User: The target is a transcriptional repressor from a Tissierellia bacterium, possibly just one domain, and the binder is a nanobody.

Target: MDIKKQLTQHGYKLTKPRQLIIDVLQDNHDRLLSVESLYEALDRAIDLSTVYRNLEVLDACGLIYRVQSGDKSLFKLICQTDHHHHLICLQCGSTQVIDYCPLPELGQIARQHDFEVAAHTLEVFGYCRDCRTRP

Starting nanobody: QVQLQESGGGLVQPGGSLRLSCAASGSITDRTLAGWYRQAPGKQREPVAISITGGRLWYAEPVKGRFTISRDNAQNKVYLQMNSLKPEDTAVYYCWLDDLVTETKSWGQGTQVTVSS

The predicted pose of the binder on its target:
């Protein structure tokens, strides 16, 4: 992934706080993180308002993925070279990568409408094995 | 550079209410983050409330349900409504803005809030 290139294309720099946030997101690529979890993973070394600002910048640059679950926003880093779809647990936030990608079908549909596909997402929400046995 | 001026602080009894206002000399837009921090004597400055893009809000646990942040971008103002005030809310309250486009952060000079009988 060329994170610096994406930032530069949108008029932003790769600052130290931004790199630290990206590092935490990379270390946790297998799950979605809340802002609170990210802040604690940074040992609160970056001011909370700066964490929020940097997440907004990364989102604007197409580098992270935002999912709204109730009143919480959850985040993970987008893998630019490997494109993944996920099963996401609404209870614990765990994610599991799935091999299925609908892009071949969506690409054909888009071409029939003279539409150029730039991006797509597919996420499946539910309850993981551990959580579906708890009410 | 954007200048920020807080007002609305003062002395209030426990259980009372105050409304803080923050006037900005420059534009507040949908791409501007805004918020309030507070600093009690001998303590580190801590976040209280944040108004994020897309209408999203964040509140620190001690103030949830009691404080409400709002903003009026047309008038370049940010507000903090503080209800059910407690002695532990006593602090200097600072307004801030963070512009996502310019990546600049501005702070106000602070307004004192004192909650005491």
């Amino acid at each position: 992934m060329d994170i610096k290139k994406q930032l530069t294309q949108h008029g932003y720099k790769l600052t130290k706080p931004r790199q630290l946030i990206i590092d935490v997101l990379q270390d946790n690529h297998d799950r979605l993180l809340s802002v609170e979890s990210l802040y604690e993973a940074l040992d609160r070394a970056i001011d909370l308002s700066t964490v929020y600002r940097n997440l907004e910048v990364l989102d604007a640059c197409g580098l992270i993925y935002r999912v709204q679950s109730g009143d919480k926003s959850l985040f993970k880093l987008i893998c630019q070279t490997d494109h993944h779809h996920h099963l996401i647990c609404l209870q614990c936030g765990s994610t599991q990568v799935i091999d299925y990608c609908p892009l071949p079908e969506l690409g054909q549909i888009a071409r029939q409408h003279d539409f150029e596909v730039a991006a797509h997402t597919l996420e499946v929400f539910g309850y993981c094995r551990d959580c579906r046995t708890r009410p | 550079q954007v200048q920020l001026q807080e007002s609305g602080g003062g002395l209030v009894q426990p259980g009372g209410s105050l409304r803080l206002s923050c006037a900005a000399s420059g534009s507040i837009t949908d791409r501007t983050l805004a918020g309030w921090y507070r600093q009690a004597p001998g303590k580190q400055r801590e976040p209280v409330a944040i108004s994020i893009t897309g209408g999203r809000l964040w509140y620190a646990e001690p103030v949830k349900g009691r404080f409400t942040i709002s903003r009026d971008n047309a008038q370049n103002k940010v507000y903090l409504q503080m209800n059910s005030l407690k002695p532990e809310d006593t602090a200097v309250y600072y307004c801030w803005l963070d512009d996502l486009v310019t990546e600049t952060k501005s702070w106000g000079q602070g307004t004192q809030v004192t909650v005491s009988s």

What does the site look like?

Model: It centers on a target helix bearing L48, S49, T50, Y52, R53, E56 and V57, with Y12, R18 and D47 nearby. Numbering is sequential along each chain, rather than by an antibody scheme. All structures and binding effects here are computed, not measured.

User: What does the swap E103Y do? The binder's E103, in CDR3, touches the target's Y12 and forms salt bridges with R18 and R53.

Model: It is predicted to diminish binding. The model cannot place this mutant reliably, probably because neutral tyrosine cannot pair with the two arginines. The starting design remains the baseline.

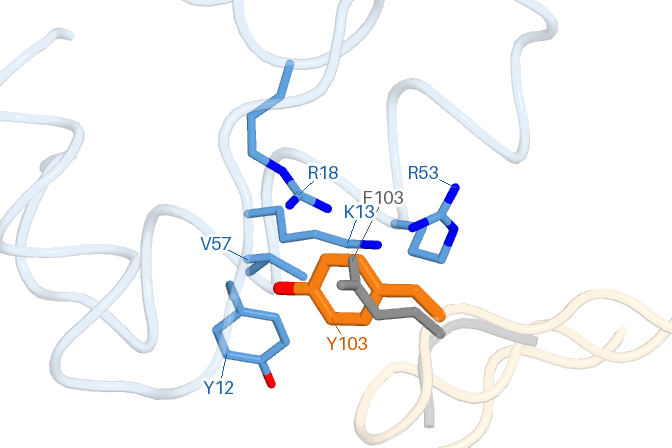
E103Y laid onto the earlier pose near Y12, R18 and R53, with the old side chain gray, the new one orange and target residues blue. Dashes in these pictures mark polar contacts in a single prediction; a bond that most other predictions lack is treated as absent in the text.

User: What about L33I with L100E? L33, in CDR1, rests against the target's Y52 and R53. L100, in CDR3, contacts R53 and E56, and its backbone hydrogen-bonds to Y12.

Model: The pair is a predicted loss and is dropped. No dependable pose emerges. Glutamate may be repelled by the target's E56, but either swap could be responsible.

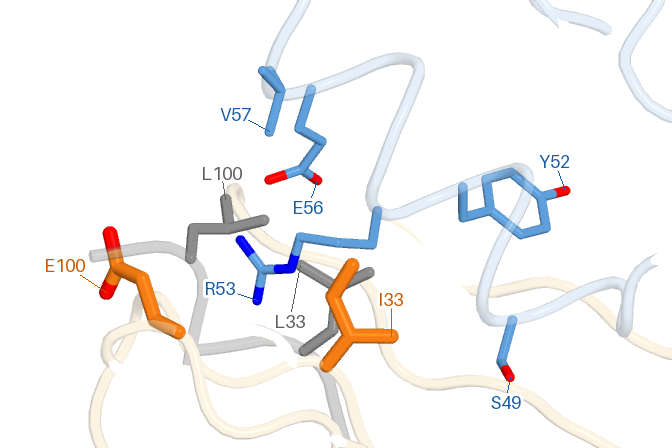
L33I and L100E near the target's Y52, R53 and E56.

User: And L100M alone, replacing that leucine beside the target's R53 and E56?

Model: This is predicted to boost binding and becomes the baseline. Methionine keeps the backbone bond and the E56 contact, and trades R53 for V57. Its flexible, nonpolar chain may fit that patch better, although the binder's Y37 and I50 lose some contact with the target's S49.

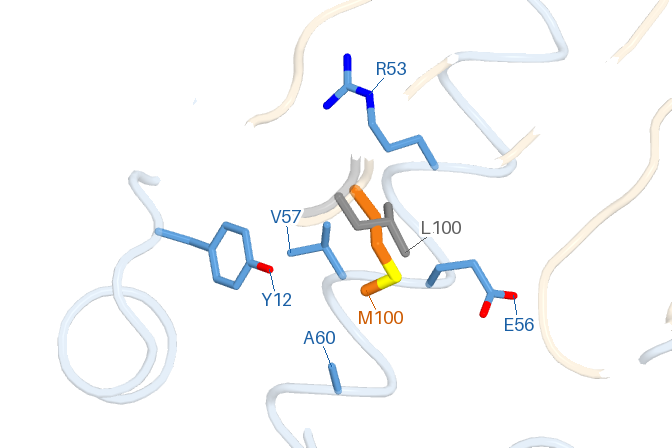
L100M among the target's Y12, R53, E56 and V57.

User: In CDR2, the binder's T53 touches and hydrogen-bonds to the target's E56. How does T53H fare?

Model: The calculation disfavors it, so threonine stays. Histidine only grazes E56, and the binder's Y37 loses its bond to the target's S49 backbone. The ring may fit poorly here.

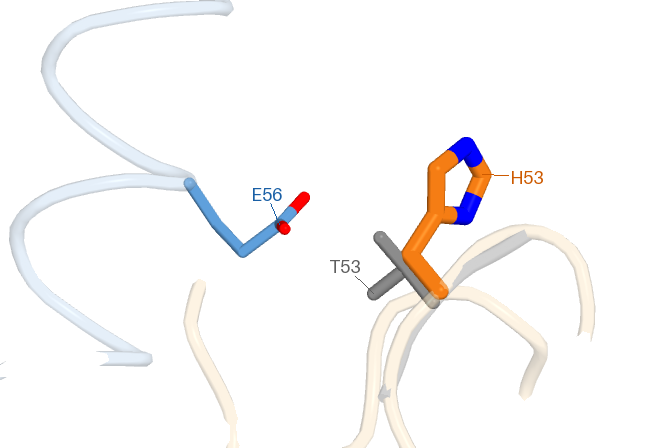
T53H beside the target's E56.

User: W58, also in CDR2, lies against the target's L48 and Y52 and, in this baseline, hydrogen-bonds to E36. What does W58H do?

Model: It brings a predicted gain and is carried forward. Histidine keeps both packing contacts and hydrogen-bonds to Y52 instead of E36, while the binder's Y37 regains contact with S49. A compact polar ring seems well matched to the target's tyrosine.

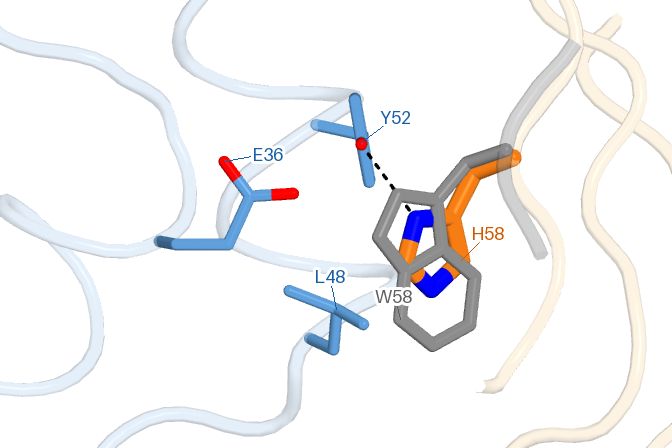
W58H with the target's E36, L48 and Y52.

User: Suppose M100V comes with V101F. M100 contacts the target's Y12, E56 and V57, while V101 only brushes Y12.

Model: That mutant is less likely to bind, by the model, and is set aside. Both positions keep the same partners, so the contacts explain neither the loss nor which swap causes it.

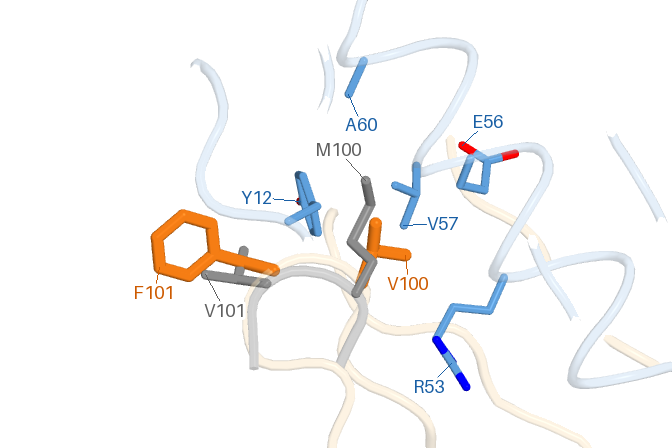
M100V and V101F near the target's Y12, E56 and V57.

User: How about T53I with W96F? T53 hydrogen-bonds to the target's E56, and W96, in CDR3, sits against S49.

Model: Together they are predicted to be helpful, and both join the baseline. Isoleucine touches E56 without a hydrogen bond, and phenylalanine still meets S49. That bond appears dispensable, but neither swap can be credited alone.

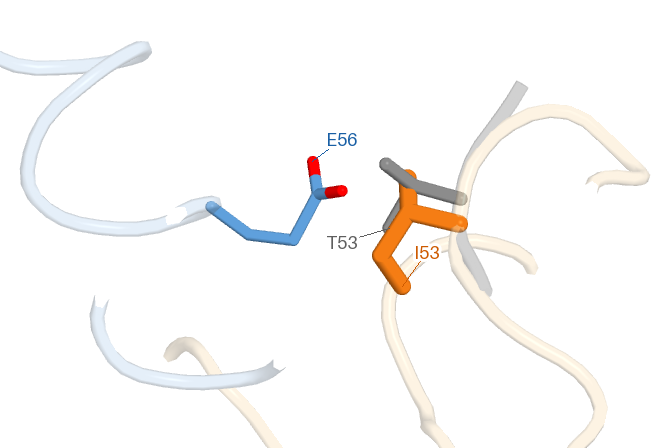
T53I beside the target's E56.

User: What happens with H58G, which removes the ring contacting the target's L48 and Y52?

Model: A large loss is predicted, and histidine stays. Glycine hardly reaches Y52, giving up the hydrogen bond and the L48 contact. This surface probably needs a side chain to cover it.

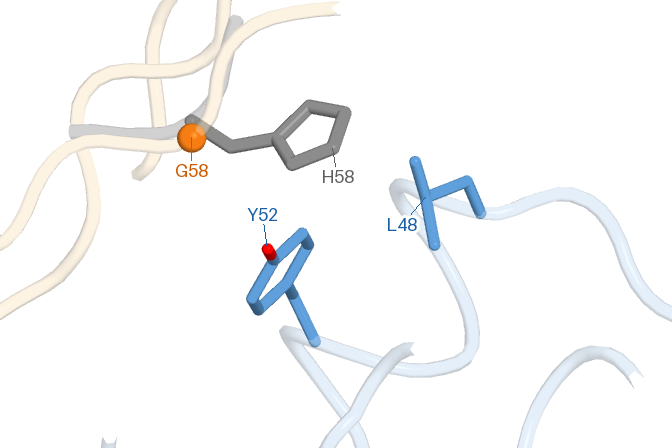
H58G near the target's L48 and Y52.

User: F96Y adds a hydroxyl to the ring touching the target's S49. What follows?

Model: The calculation strongly disfavors it, so F96 is retained. Tyrosine still touches S49, leaving no obvious explanation in the contacts. Its hydroxyl might be buried without a partner.

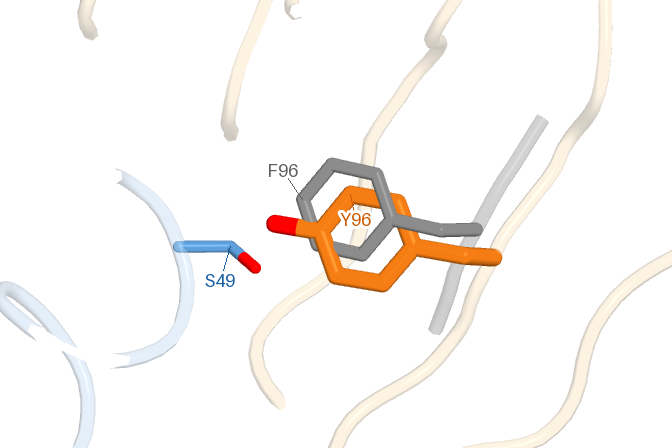
F96Y beside the target's S49.

User: In this baseline, M100 touches the target's R53, E56 and V57 and bonds to Y12 through its backbone. What about M100Y?

Model: It is predicted to diminish binding sharply, and methionine remains. Tyrosine keeps those partners, but the binder's I52 loses contact with E56, and its E103 no longer nestles against R53. The rigid ring may displace nearby side chains.

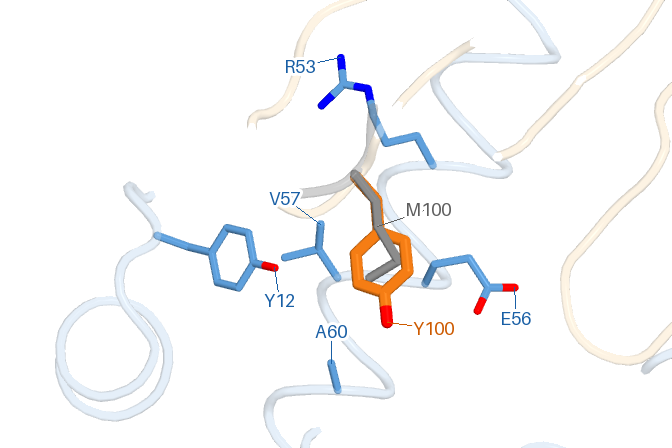
M100Y among the target's Y12, R53, E56 and V57.

User: K105, in CDR3, forms a salt bridge with the target's D47 and hydrogen-bonds to S49 and T50. And K105G?

Model: By the model, this mutant is far less likely to bind, so lysine stays. Glycine makes no lasting contact, and the binder's E103 again loses its packing against R53. The lysine's charged tip probably anchors this polar cluster.

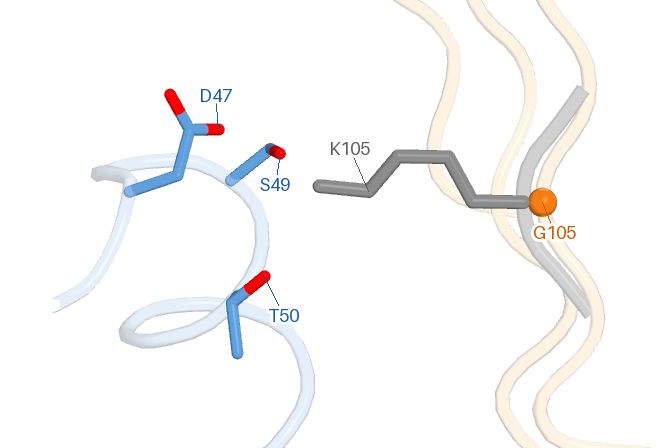
K105G near the target's D47, S49 and T50.

User: What of R56K with E103K? The binder's R56, in CDR2, pairs with the target's E56 and lies near the like-charged R66. E103 pairs with R18 and R53.

Model: The two are predicted to be very harmful and are discarded. The pose becomes uncertain. A lysine facing two arginines is the likelier culprit, though R56K's share is unknown.

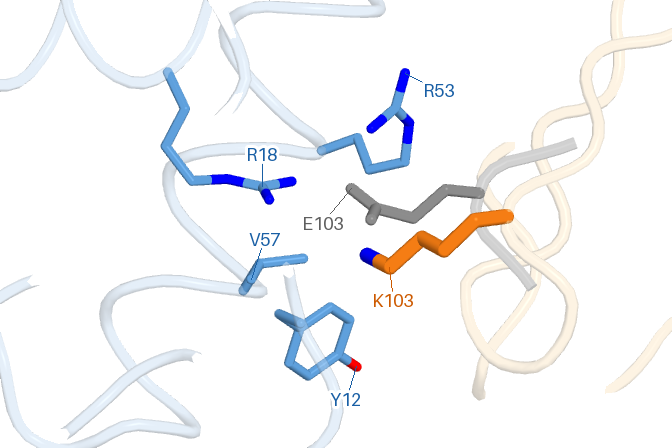
E103K laid onto the earlier pose near the target's Y12, R18 and R53.

User: H58W restores tryptophan where histidine contacts the target's L48 and hydrogen-bonds to Y52. How does it compare now?

Model: It is a predicted loss, so the baseline holds. Tryptophan covers both residues but lacks the bond to Y52, supporting the idea that this bond is histidine's advantage.

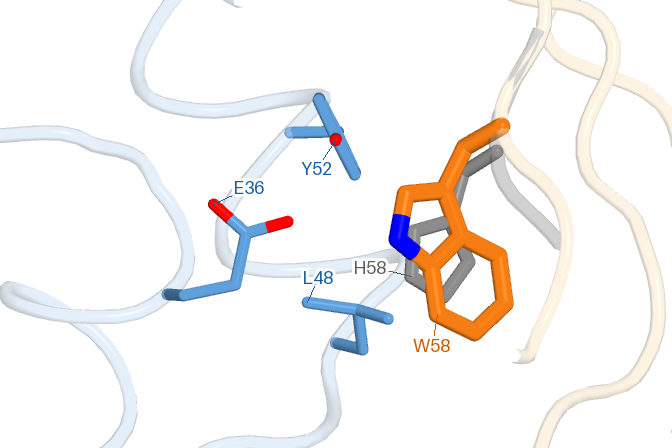
H58W with the target's E36, L48 and Y52.

User: D98, in CDR3, touches the target's R53 and forms a salt bridge with it. What does D98E do?

Model: It is predicted to diminish binding greatly, and aspartate is kept. The model finds no trustworthy arrangement. Since the charge is unchanged, the extra carbon probably spoils the fit.

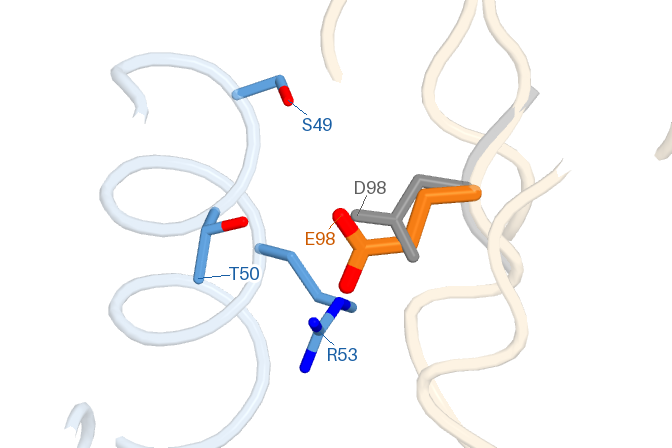
D98E laid onto the earlier pose near the target's S49, T50 and R53.

User: And E103W, replacing the glutamate that touches the target's Y12 and pairs with R18 and R53?

Model: This mutant is strongly disfavored by the calculation and is not adopted. Its placement is unreliable too. As with tyrosine and lysine here, the missing negative charge is a likely cause.

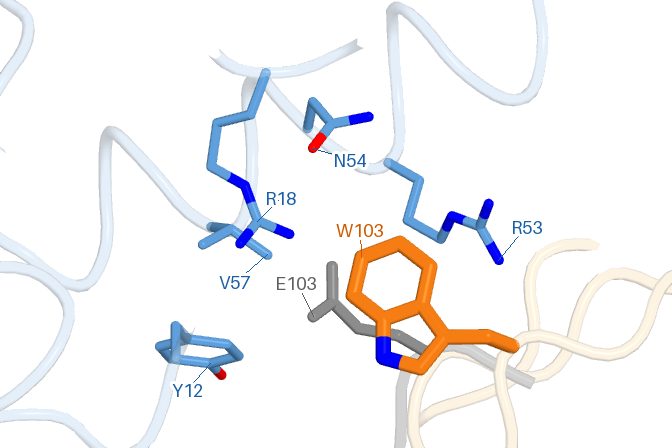
E103W near the target's Y12, R18 and R53.

User: What about I53Y with K105L? I53 touches the target's E56, and K105 bonds to D47, S49 and T50.

Model: They give a large predicted loss, and neither is kept. Tyrosine still meets E56, but leucine only skims the polar cluster. The binder's Y37 and M100 each lose a hydrogen bond, and its I52 leaves E56. Losing lysine could explain much of this, as K105G suggests, but I53Y may contribute.

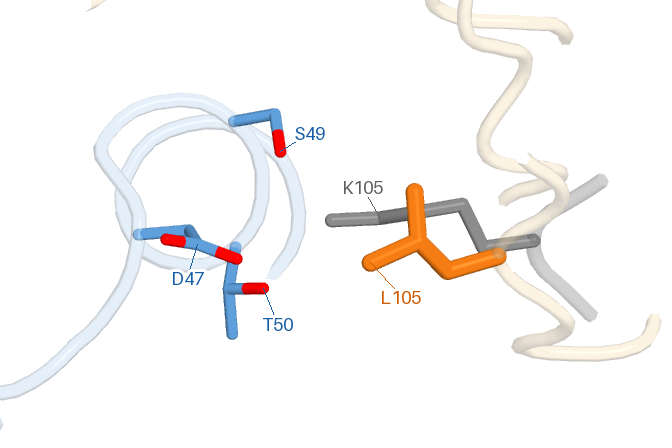
K105L near the target's D47, S49 and T50.

User: Which design comes out best, and what does this target want?

Model: The best carries T53I, W58H, W96F and L100M, and is predicted to bind far better than the start, with a confidently modelled interface.

Its sequence: QVQLQESGGGLVQPGGSLRLSCAASGSITDRTLAGWYRQAPGKQREPVAISIIGGRLHYAEPVKGRFTISRDNAQNKVYLQMNSLKPEDTAVYYCFLDDMVTETKSWGQGTQVTVSS

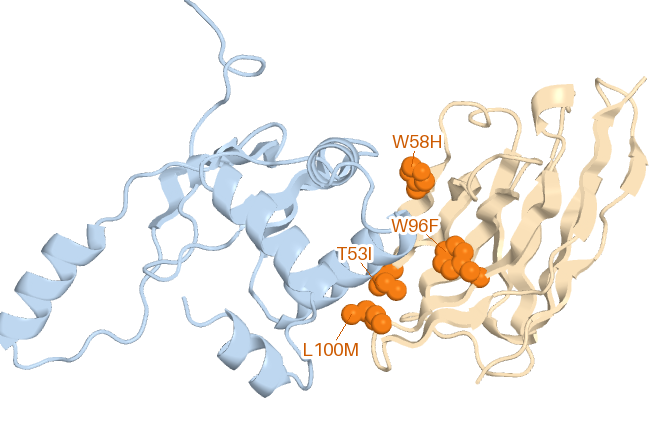
The final complex, with the target pale blue, the binder pale orange and side chains changed from the start as orange spheres.

The predictions favor matched charges: the binder's short D98 against the target's R53, E103 between R18 and R53, and K105 by D47, S49 and T50. They also favor histidine at binder position 58 to bond with the target's Y52, flexible methionine at 100 over E56 and V57, and, as a pair, isoleucine at 53 and phenylalanine at 96. The binder's L33, Y37, P47, I50, I52 and R56 complete the modelled interface, though none is varied alone. The calculation argues against removing or reversing the charges at 103 and 105, lengthening D98, using glycine at 58 or histidine at 53, and putting tyrosine at 96 or 100.